# Editing a nanobody against UPF0342 protein BT9727_0768

The target is UPF0342 protein BT9727_0768 from Bacillus thuringiensis subsp. konkukian.

Target sequence: MTKNIHDVAYELQKAIAENDDFKTLKESYAAVQADAASKNLFDEFRTMQLSLQQKMMQGQEITEEDNQQAQEVVVRIQQDAKITKLMETEQRLNVVIGDVNKIIMKPLEELYSAQQQA

Starting nanobody, numbered sequentially along its chain: QLQLQESGPGLVKPSETLSLTCTVSGGSISSGNYAWGWIRQPPGKGLEWIGHIDSSGRTIYNPSLENRVTISVDTSKNQFSLKLSSVTAADTAVYYCARLLMFSGMPVPFDVRGQGTLVTVSS

Computed backbone of the complex, before any changes:
């Protein structure tokens, strides 16, 4: 029987949703959202992160003031146990998702890599 | 206490490849949640992000430089490196290596930075 690619993709989606790292990520996110101090700090961090990424991708100058403000937020983030747990859990899930993506993309990478010059 | 130290030639001829190494001490380059990157400051200008590599080996480069930049990691030596090809005088700058905290695939700028090394592109 030929498997339908979309049916297999939905099976994968279900496996990700049942993954222990994903469950832990949801719990960690909820813990941050439930604590006003952690939530406000996390929102500040995300706003700063997106702003600086936009500057980086547009080739804009990152000023010493930008860098100093970012370092101050990072110090506070590193001292927040709920946020650091959230970050650690996301990293573990990103490894899992990355591995899955490599498996999915392998047929195309093998096709094209025979034509790449190393 | 984590320290980053740049090393490499201070003078590079035009059209050649600029090659720098960052040695990490006081911590492991393989630690999760971090990316390792390069920035530069041309004379009289602000900091320009060059790119970074995360713990899974993914690289992200400044679009204006991406066709000339390679960043790589040697975990056995606890080092990461920059290669910038086809340099011109416009690539003269102080180059810094840095550690970046990562979240959602995006960096937070530099929580630890090296002292910087001047690289001059000149005949």
């Amino acid at each position: 029987m030929t498997k339908n690619i979309h049916d297999v993709a939905y099976e994968l989606q279900k496996a990700i949703a049942e993954n222990d790292d994903f469950k832990t990520l949801k719990e960690s996110y909820a813990a941050v959202q439930a604590d006003a101090a952690s939530k406000n700090l996390f929102d500040e961090f995300r706003t700063m992160q997106l702003s600086l990424q936009q500057k980086m991708m547009q080739g804009q100058e990152i000023t010493e003031e930008d860098n100093q403000q970012a370092q101050e937020v990072v110090v506070r983030i590193q001292q927040d146990a709920k946020i650091t747990k959230l970050m650690e859990t996301e990293q573990r899930l990103n490894v899992v998702i990355g591995d899955v993506n490599k498996i999915i993309m392998k047929p195309l990478e093998e096709l094209y890599s025979a034509q790449q010059q190393a | 206490q984590l320290q980053l130290q740049e090393s490499g030639p201070g003078l590079v001829k035009p059209s050649e490849t600029l090659s720098l190494t960052c040695t990490v001490s006081g911590g492991s380059i393989s630690s999760g949640n971090y990316a390792w990157g390069w920035i530069r400051q041309p004379p009289g200008k602000g900091l320009e992000w060059i790119g970074h590599i995360d713990s899974s080996g993914r690289t992200i480069y400044n679009p204006s430089l991406e066709n000339r930049v390679t960043i790589s990691v040697d975990t056995s030596k606890n080092q990461f490196s920059l290669k910038l090809s086809s340099v011109t005088a416009a690539d003269t700058a102080v180059y810094y290596c840095a550690r970046l905290l990562m979240f959602s695939g995006m960096p937070v700028p530099f929580d630890v930075r090296g002292q910087g090394t001047l690289v001059t592109v000149s005949s």

All structures and effects described here come from computation, not from experiment.

## Design 1: P to N at position 107

Problem: What does this edit in the binder's CDR3 loop do to affinity?

Solution: It lowers predicted affinity. P107 only grazes target Q49 and M56, yet N107 yields no reliable pose. Proline restricts the backbone, so it may help shape the loop. The starting design remains the incumbent, the best so far and the basis for the next edits.

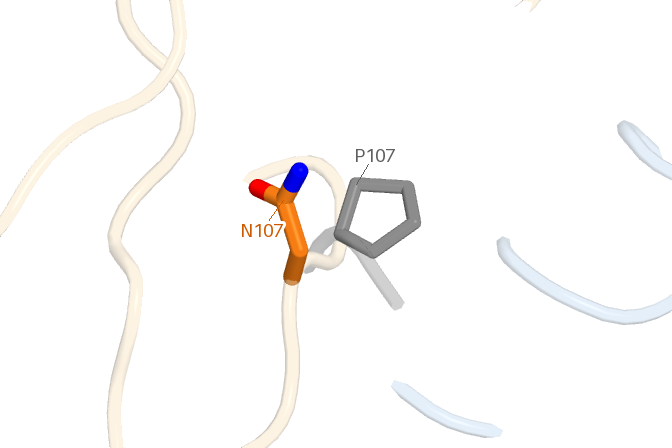
P to N at position 107, with the old binder overlaid on the new pose: old side chain gray, new orange, and target residues (blue in close-ups) too distant to draw. Each close-up shows one of several predicted models, with close polar atoms joined by dashes; a bond that most other predictions lack is treated as absent in the text.

## Design 2: R to N at position 99, V to I at position 108

Problem: Do these CDR3 edits help or harm binding?

Solution: They harm predicted binding. R99 lightly touches target Q78, while V108 sits against target F45, M48 and V74. The variant cannot be placed confidently, and either edit could be responsible.

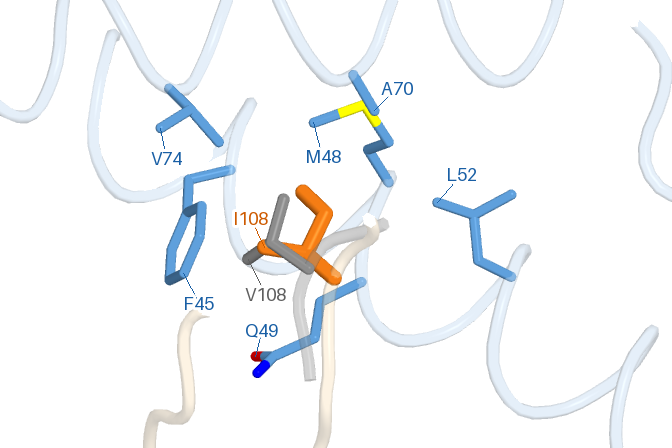
V to I at position 108, near target F45, M48 and V74.

## Design 3: S to G at position 104

Problem: Does this CDR3 variant hold the target more tightly?

Solution: Seemingly yes, by prediction. S104 hydrogen-bonds to target E90 through both backbone and side chain, and G104 keeps only the backbone bond. The contacts do not explain the gain, though glycine may allow a more comfortable turn. This becomes the incumbent.

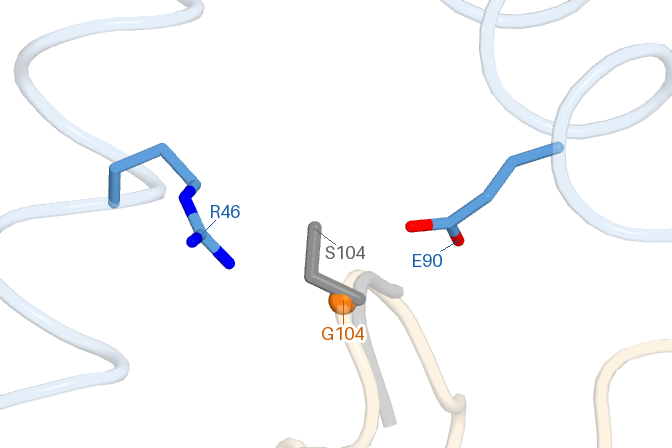
S to G at position 104, beside target R46 and E90.

## Design 4: G to T at position 32, N to V at position 33

Problem: What do these CDR1 edits do to affinity?

Solution: They lower computed affinity. T32 makes a backbone hydrogen bond to target Q91, which G32 merely brushes. Position 33 trades packing on Q91 for target M87 and E88, while binder framework residues W49 and P63 lose target M57. That distant loss may outweigh the local gains.

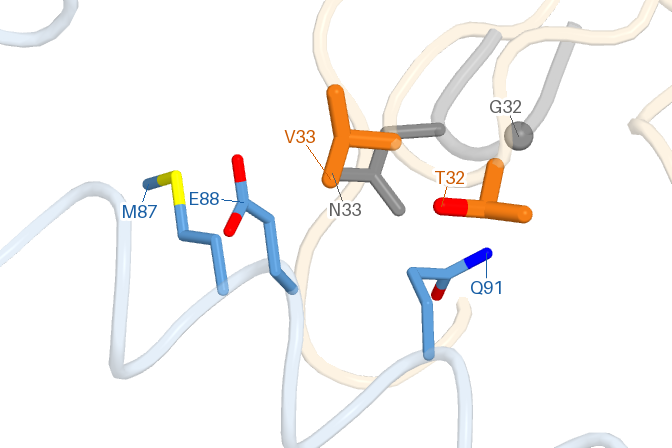
G to T at position 32 and N to V at position 33, with target M87, E88 and Q91.

## Design 5: G to Q at position 104, P to H at position 107

Problem: Does this CDR3 pair help or harm binding?

Solution: It greatly harms predicted binding. In the incumbent, G104 bonds to target E90 and P107 rests on target M56, but the variant has no dependable pose. Replacing both glycine and proline may alter the loop's shape.

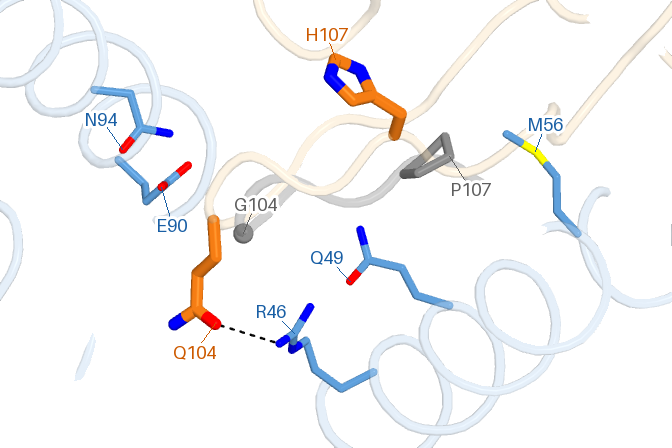
G to Q at position 104 and P to H at position 107, with target R46, M56 and E90.

## Design 6: S to T at position 30, P to Y at position 109

Problem: Does this variant grip the target more tightly?

Solution: Seemingly yes, with a slight predicted gain. Position 30, in CDR1, makes no lasting contact either way. In CDR3, P109 touches target L52 and M56, whereas the larger Y109 lies along a target helix at N67, A70, Q71 and V74. Neither edit is tested alone, and both enter the incumbent.

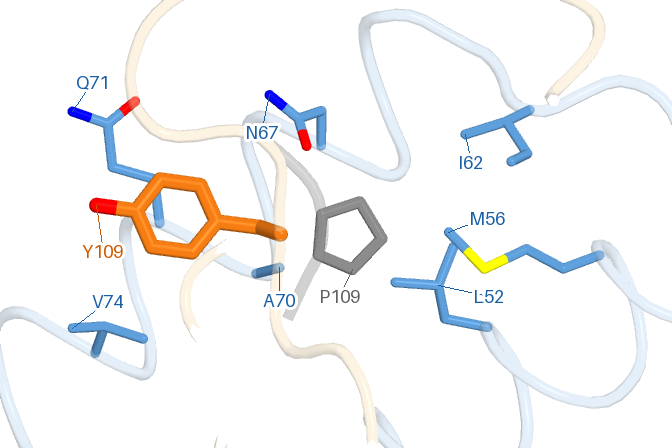
P to Y at position 109, with target L52, M56, N67, A70, Q71 and V74.

## Design 7: Y to N at position 109

Problem: What does this CDR3 edit do to affinity?

Solution: Nothing meaningful; predicted affinity holds steady. Of tyrosine's target partners, N109 keeps only V74, while binder G32 and N33 gain backbone hydrogen bonds to target Q91. The ring appears dispensable, although the incumbent retains Y109.

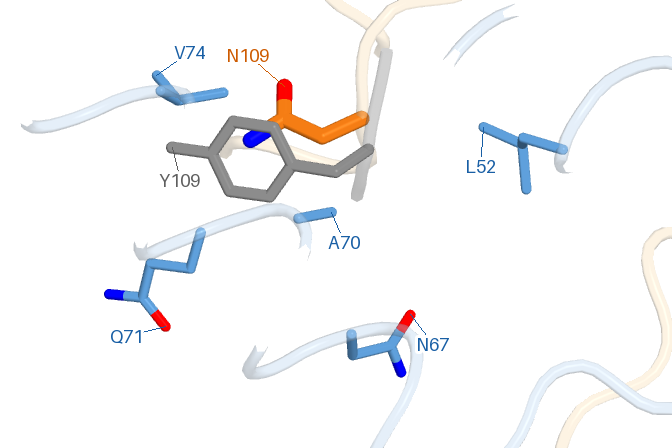
Y to N at position 109, near target N67, A70, Q71 and V74.

## Design 8: Y to P at position 109, F to I at position 110

Problem: Put plainly, do these CDR3 edits help or harm?

Solution: They harm modelled binding. The pose shifts, and P109 meets target F45, M48, A70 and V74. F110 packs against target M56, I62 and N67 and bonds to N67 through its backbone, whereas I110 only skims the surface. That lost contact may contribute.

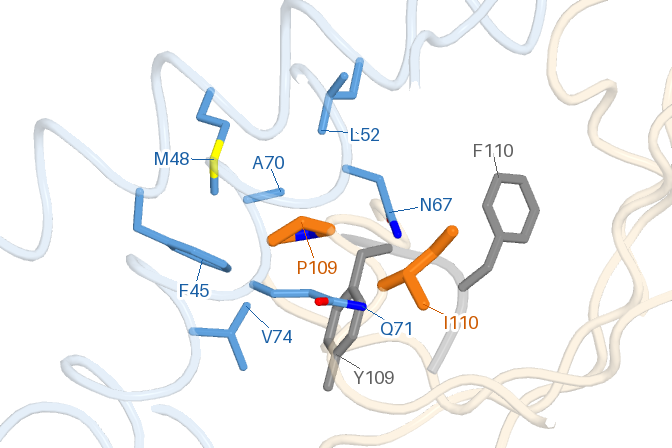
Y to P at position 109 and F to I at position 110, with target F45, M48, N67 and V74.

## Design 9: V to Y at position 108, F to D at position 110

Problem: Does this CDR3 variant hold on more tightly?

Solution: Seemingly yes; its predicted grip strengthens. In the incumbent, V108 reaches only target F45, but Y108 spans target F45, Q49 and V74. Its broad ring plausibly suits this largely nonpolar patch. D110 gives up the contacts of F110 without making steady new ones. Both edits carry forward.

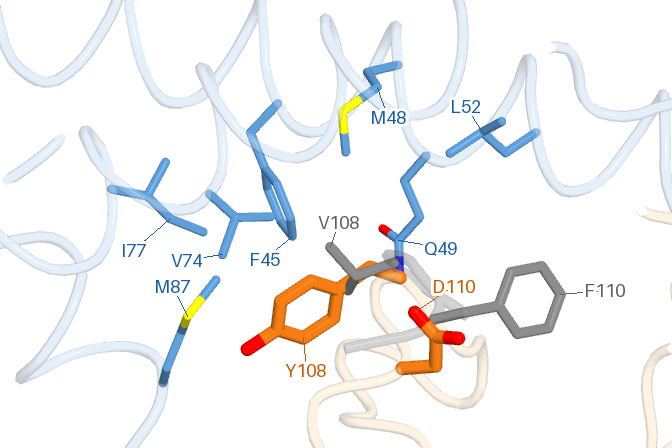
V to Y at position 108 and F to D at position 110, with target F45, Q49 and V74.

## Design 10: F to Y at position 103, G to S at position 104

Problem: What do these CDR3 edits do to affinity?

Solution: They lower predicted affinity sharply. F103 nestles among target F42, F45, R46, L86, M87 and E90. Y103 loses L86 and hydrogen-bonds to E90, while S104 replaces glycine's backbone bond to E90 with a side-chain bond. Binder L47 also loses its backbone bond to target I62. Design 3 suggests that serine bears some of the cost.

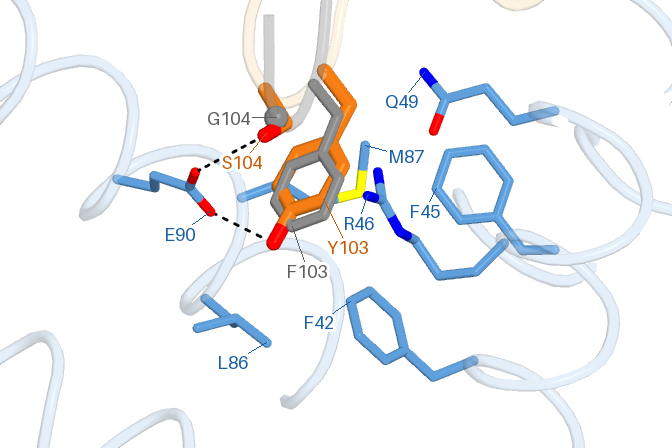
F to Y at position 103 and G to S at position 104, with target F42, F45, L86 and E90.

## Design 11: Y to V at position 108

Problem: Does this CDR3 edit help or harm binding?

Solution: It harms predicted binding severely. Valine keeps target F45 but loses Q49 and V74, and binder framework residues L47 and I60 lose their contacts with target I62 and M57. This isolated edit points to Y108 as the source of the gain in design 9.

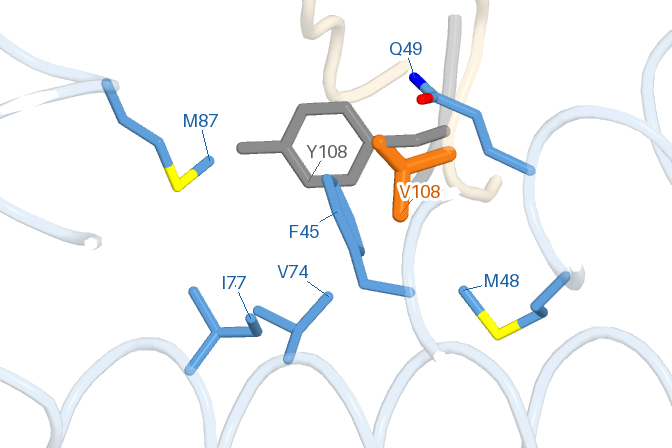
Y to V at position 108, beside target F45, Q49 and V74.

## Design 12: F to Y at position 103, M to L at position 106

Problem: Does this CDR3 variant hold the target more firmly?

Solution: Seemingly not; its computed grip stays similar. Y103 again loses target L86. L106 keeps methionine's backbone bond to target Q49 and its packing on Q49 and Q53, but misses target L50. Tyrosine therefore seems tolerable at 103 in this setting. The incumbent stays.

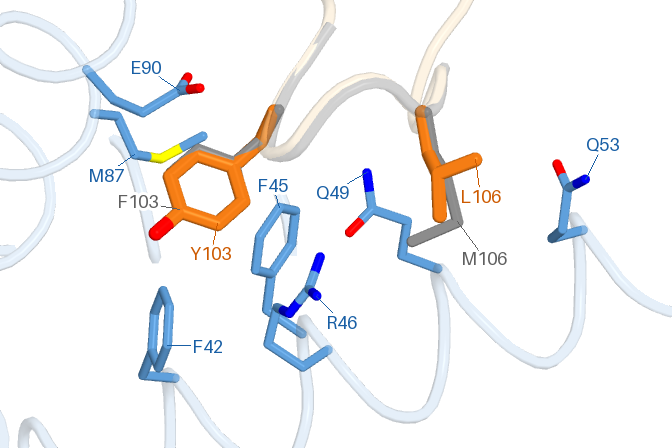
F to Y at position 103 and M to L at position 106, with target F42, F45, Q49 and Q53.

## Design 13: G to H at position 104, M to Q at position 106

Problem: What does this CDR3 pair do to affinity?

Solution: Predicted affinity hardly moves. In place of glycine's backbone bond, H104 hydrogen-bonds to target Y29, R46 and E90. Q106 retains the backbone bond to target Q49 but packs only against target Q53. Gains and losses may cancel, and position 104 evidently has room for a larger residue. Neither edit is kept.

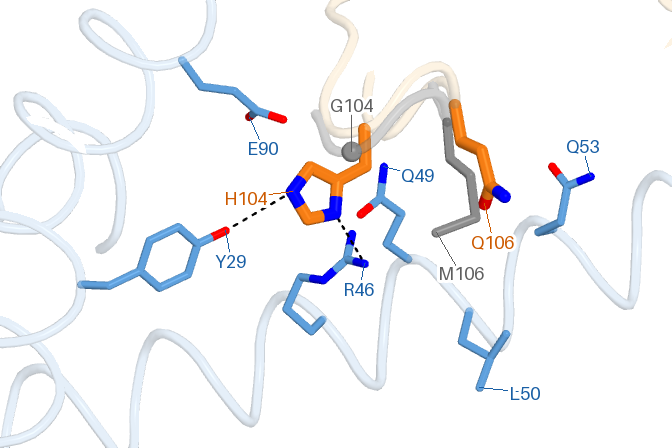
G to H at position 104 and M to Q at position 106, with target Y29, R46, Q53 and E90.

## Design 14: F to Y at position 103, Y to V at position 108

Problem: Do these CDR3 edits help or harm?

Solution: They do great harm to predicted binding. Both incumbent rings touch target F45, and editing them leaves no trustworthy pose. Designs 11 and 12 make V108 the likelier cause.

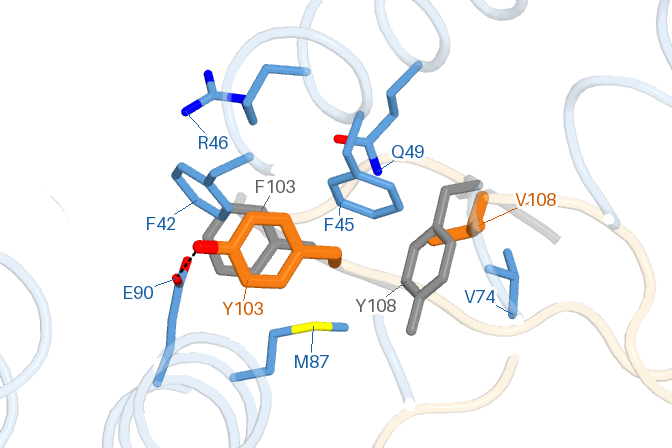
F to Y at position 103 and Y to V at position 108, with target F42, F45 and V74.

## Design 15: F to L at position 103, P to Q at position 107

Problem: Does this CDR3 variant grip more tightly?

Solution: Seemingly not; its modelled grip loosens drastically, with no convincing pose. Leucine may underfill the site around target F42 and F45, while glutamine may relax the loop where P107 meets target M56. Their effects cannot be separated.

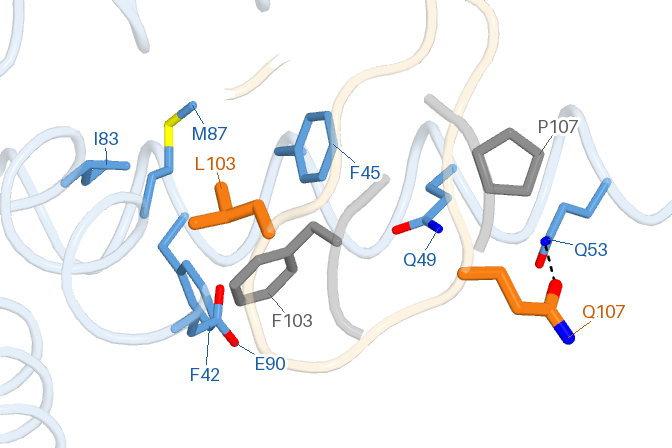
F to L at position 103 and P to Q at position 107, with target F42, F45 and Q53.

## Design 16: Y to Q at position 108, Y to N at position 109

Problem: What do these CDR3 edits do to affinity?

Solution: They lower expected affinity steeply. Polar amides replace rings that together cover target F45, Q49, Q71 and V74, and the binder's placement becomes uncertain. Since N109 is tolerated in design 7, losing Y108 probably matters more.

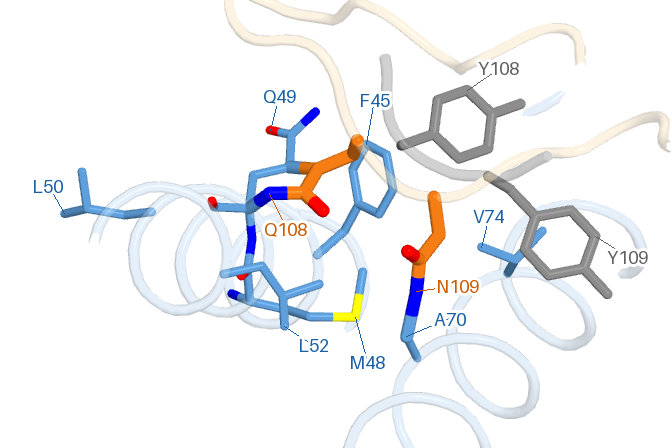
Y to Q at position 108 and Y to N at position 109, with target F45, Q49 and V74.

## Design 17: G to R at position 104, P to T at position 107

Problem: Is this CDR3 pair a help or a harm to binding?

Solution: The prediction is substantial harm. No reliable pose shows what becomes of the G104 bond to target E90 or the P107 contact with target M56. As in design 5, altered loop shape is a possible cause.

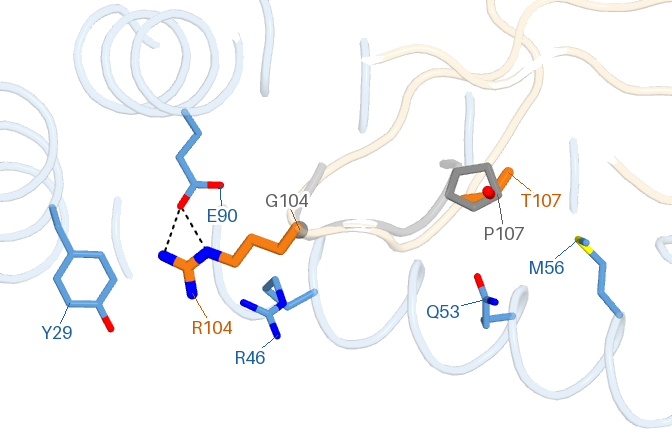
G to R at position 104 and P to T at position 107, with target R46, M56 and E90.

## Design 18: P to K at position 107

Problem: Does this CDR3 variant hold the target more tightly?

Solution: Seemingly not; its predicted grip is far looser. Flexible, charged lysine replaces the compact ring resting on target M56, and no credible pose emerges. Together with design 1, this suggests that proline itself matters.

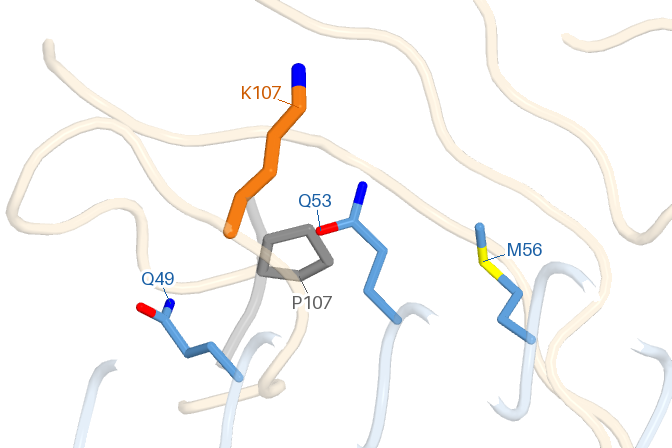
P to K at position 107, near target Q49, Q53 and M56.

## What the target wants from a binder

Design 9 is the overall best. It is predicted to bind far better than the start, with moderate confidence in its interface. It carries S to T at position 30, S to G at position 104, V to Y at position 108, P to Y at position 109 and F to D at position 110.

Final sequence: QLQLQESGPGLVKPSETLSLTCTVSGGSITSGNYAWGWIRQPPGKGLEWIGHIDSSGRTIYNPSLENRVTISVDTSKNQFSLKLSSVTAADTAVYYCARLLMFGGMPYYDDVRGQGTLVTVSS

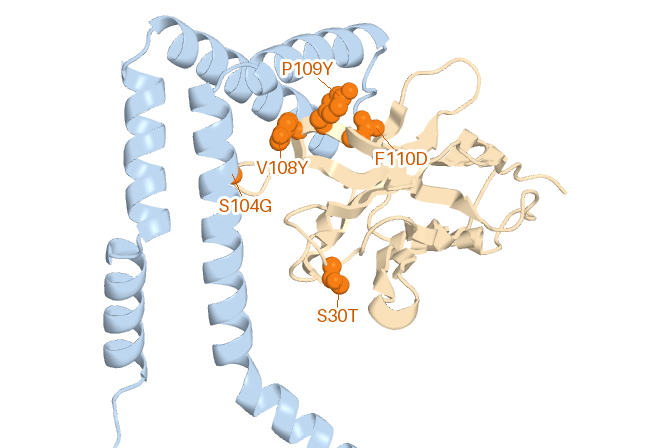
The final complex, with the target pale blue, the binder pale orange and side chains that differ from the start as orange spheres.

The predictions favor a CDR3 that sets aromatic rings against the target's helices: F103 among target F42, F45, L86 and M87, and Y108 across target F45, Q49 and V74. Between them, they favor proline at 107 and glycine over serine at 104.

Binder position 106 keeps its backbone bond to target Q49 as methionine, as leucine alongside Y103, or as glutamine alongside H104. Position 109 accepts tyrosine or asparagine, and 110 needs no steady contact when Y108 is present. The unedited framework also takes part, with W49, I60 and P63 against target M57, and G46 and L47 making backbone bonds to target E61 and I62.

The predictions argue against replacing P107, putting a smaller residue at 108, or pairing Y103 with S104, and they do not reliably reward extra hydrogen bonds.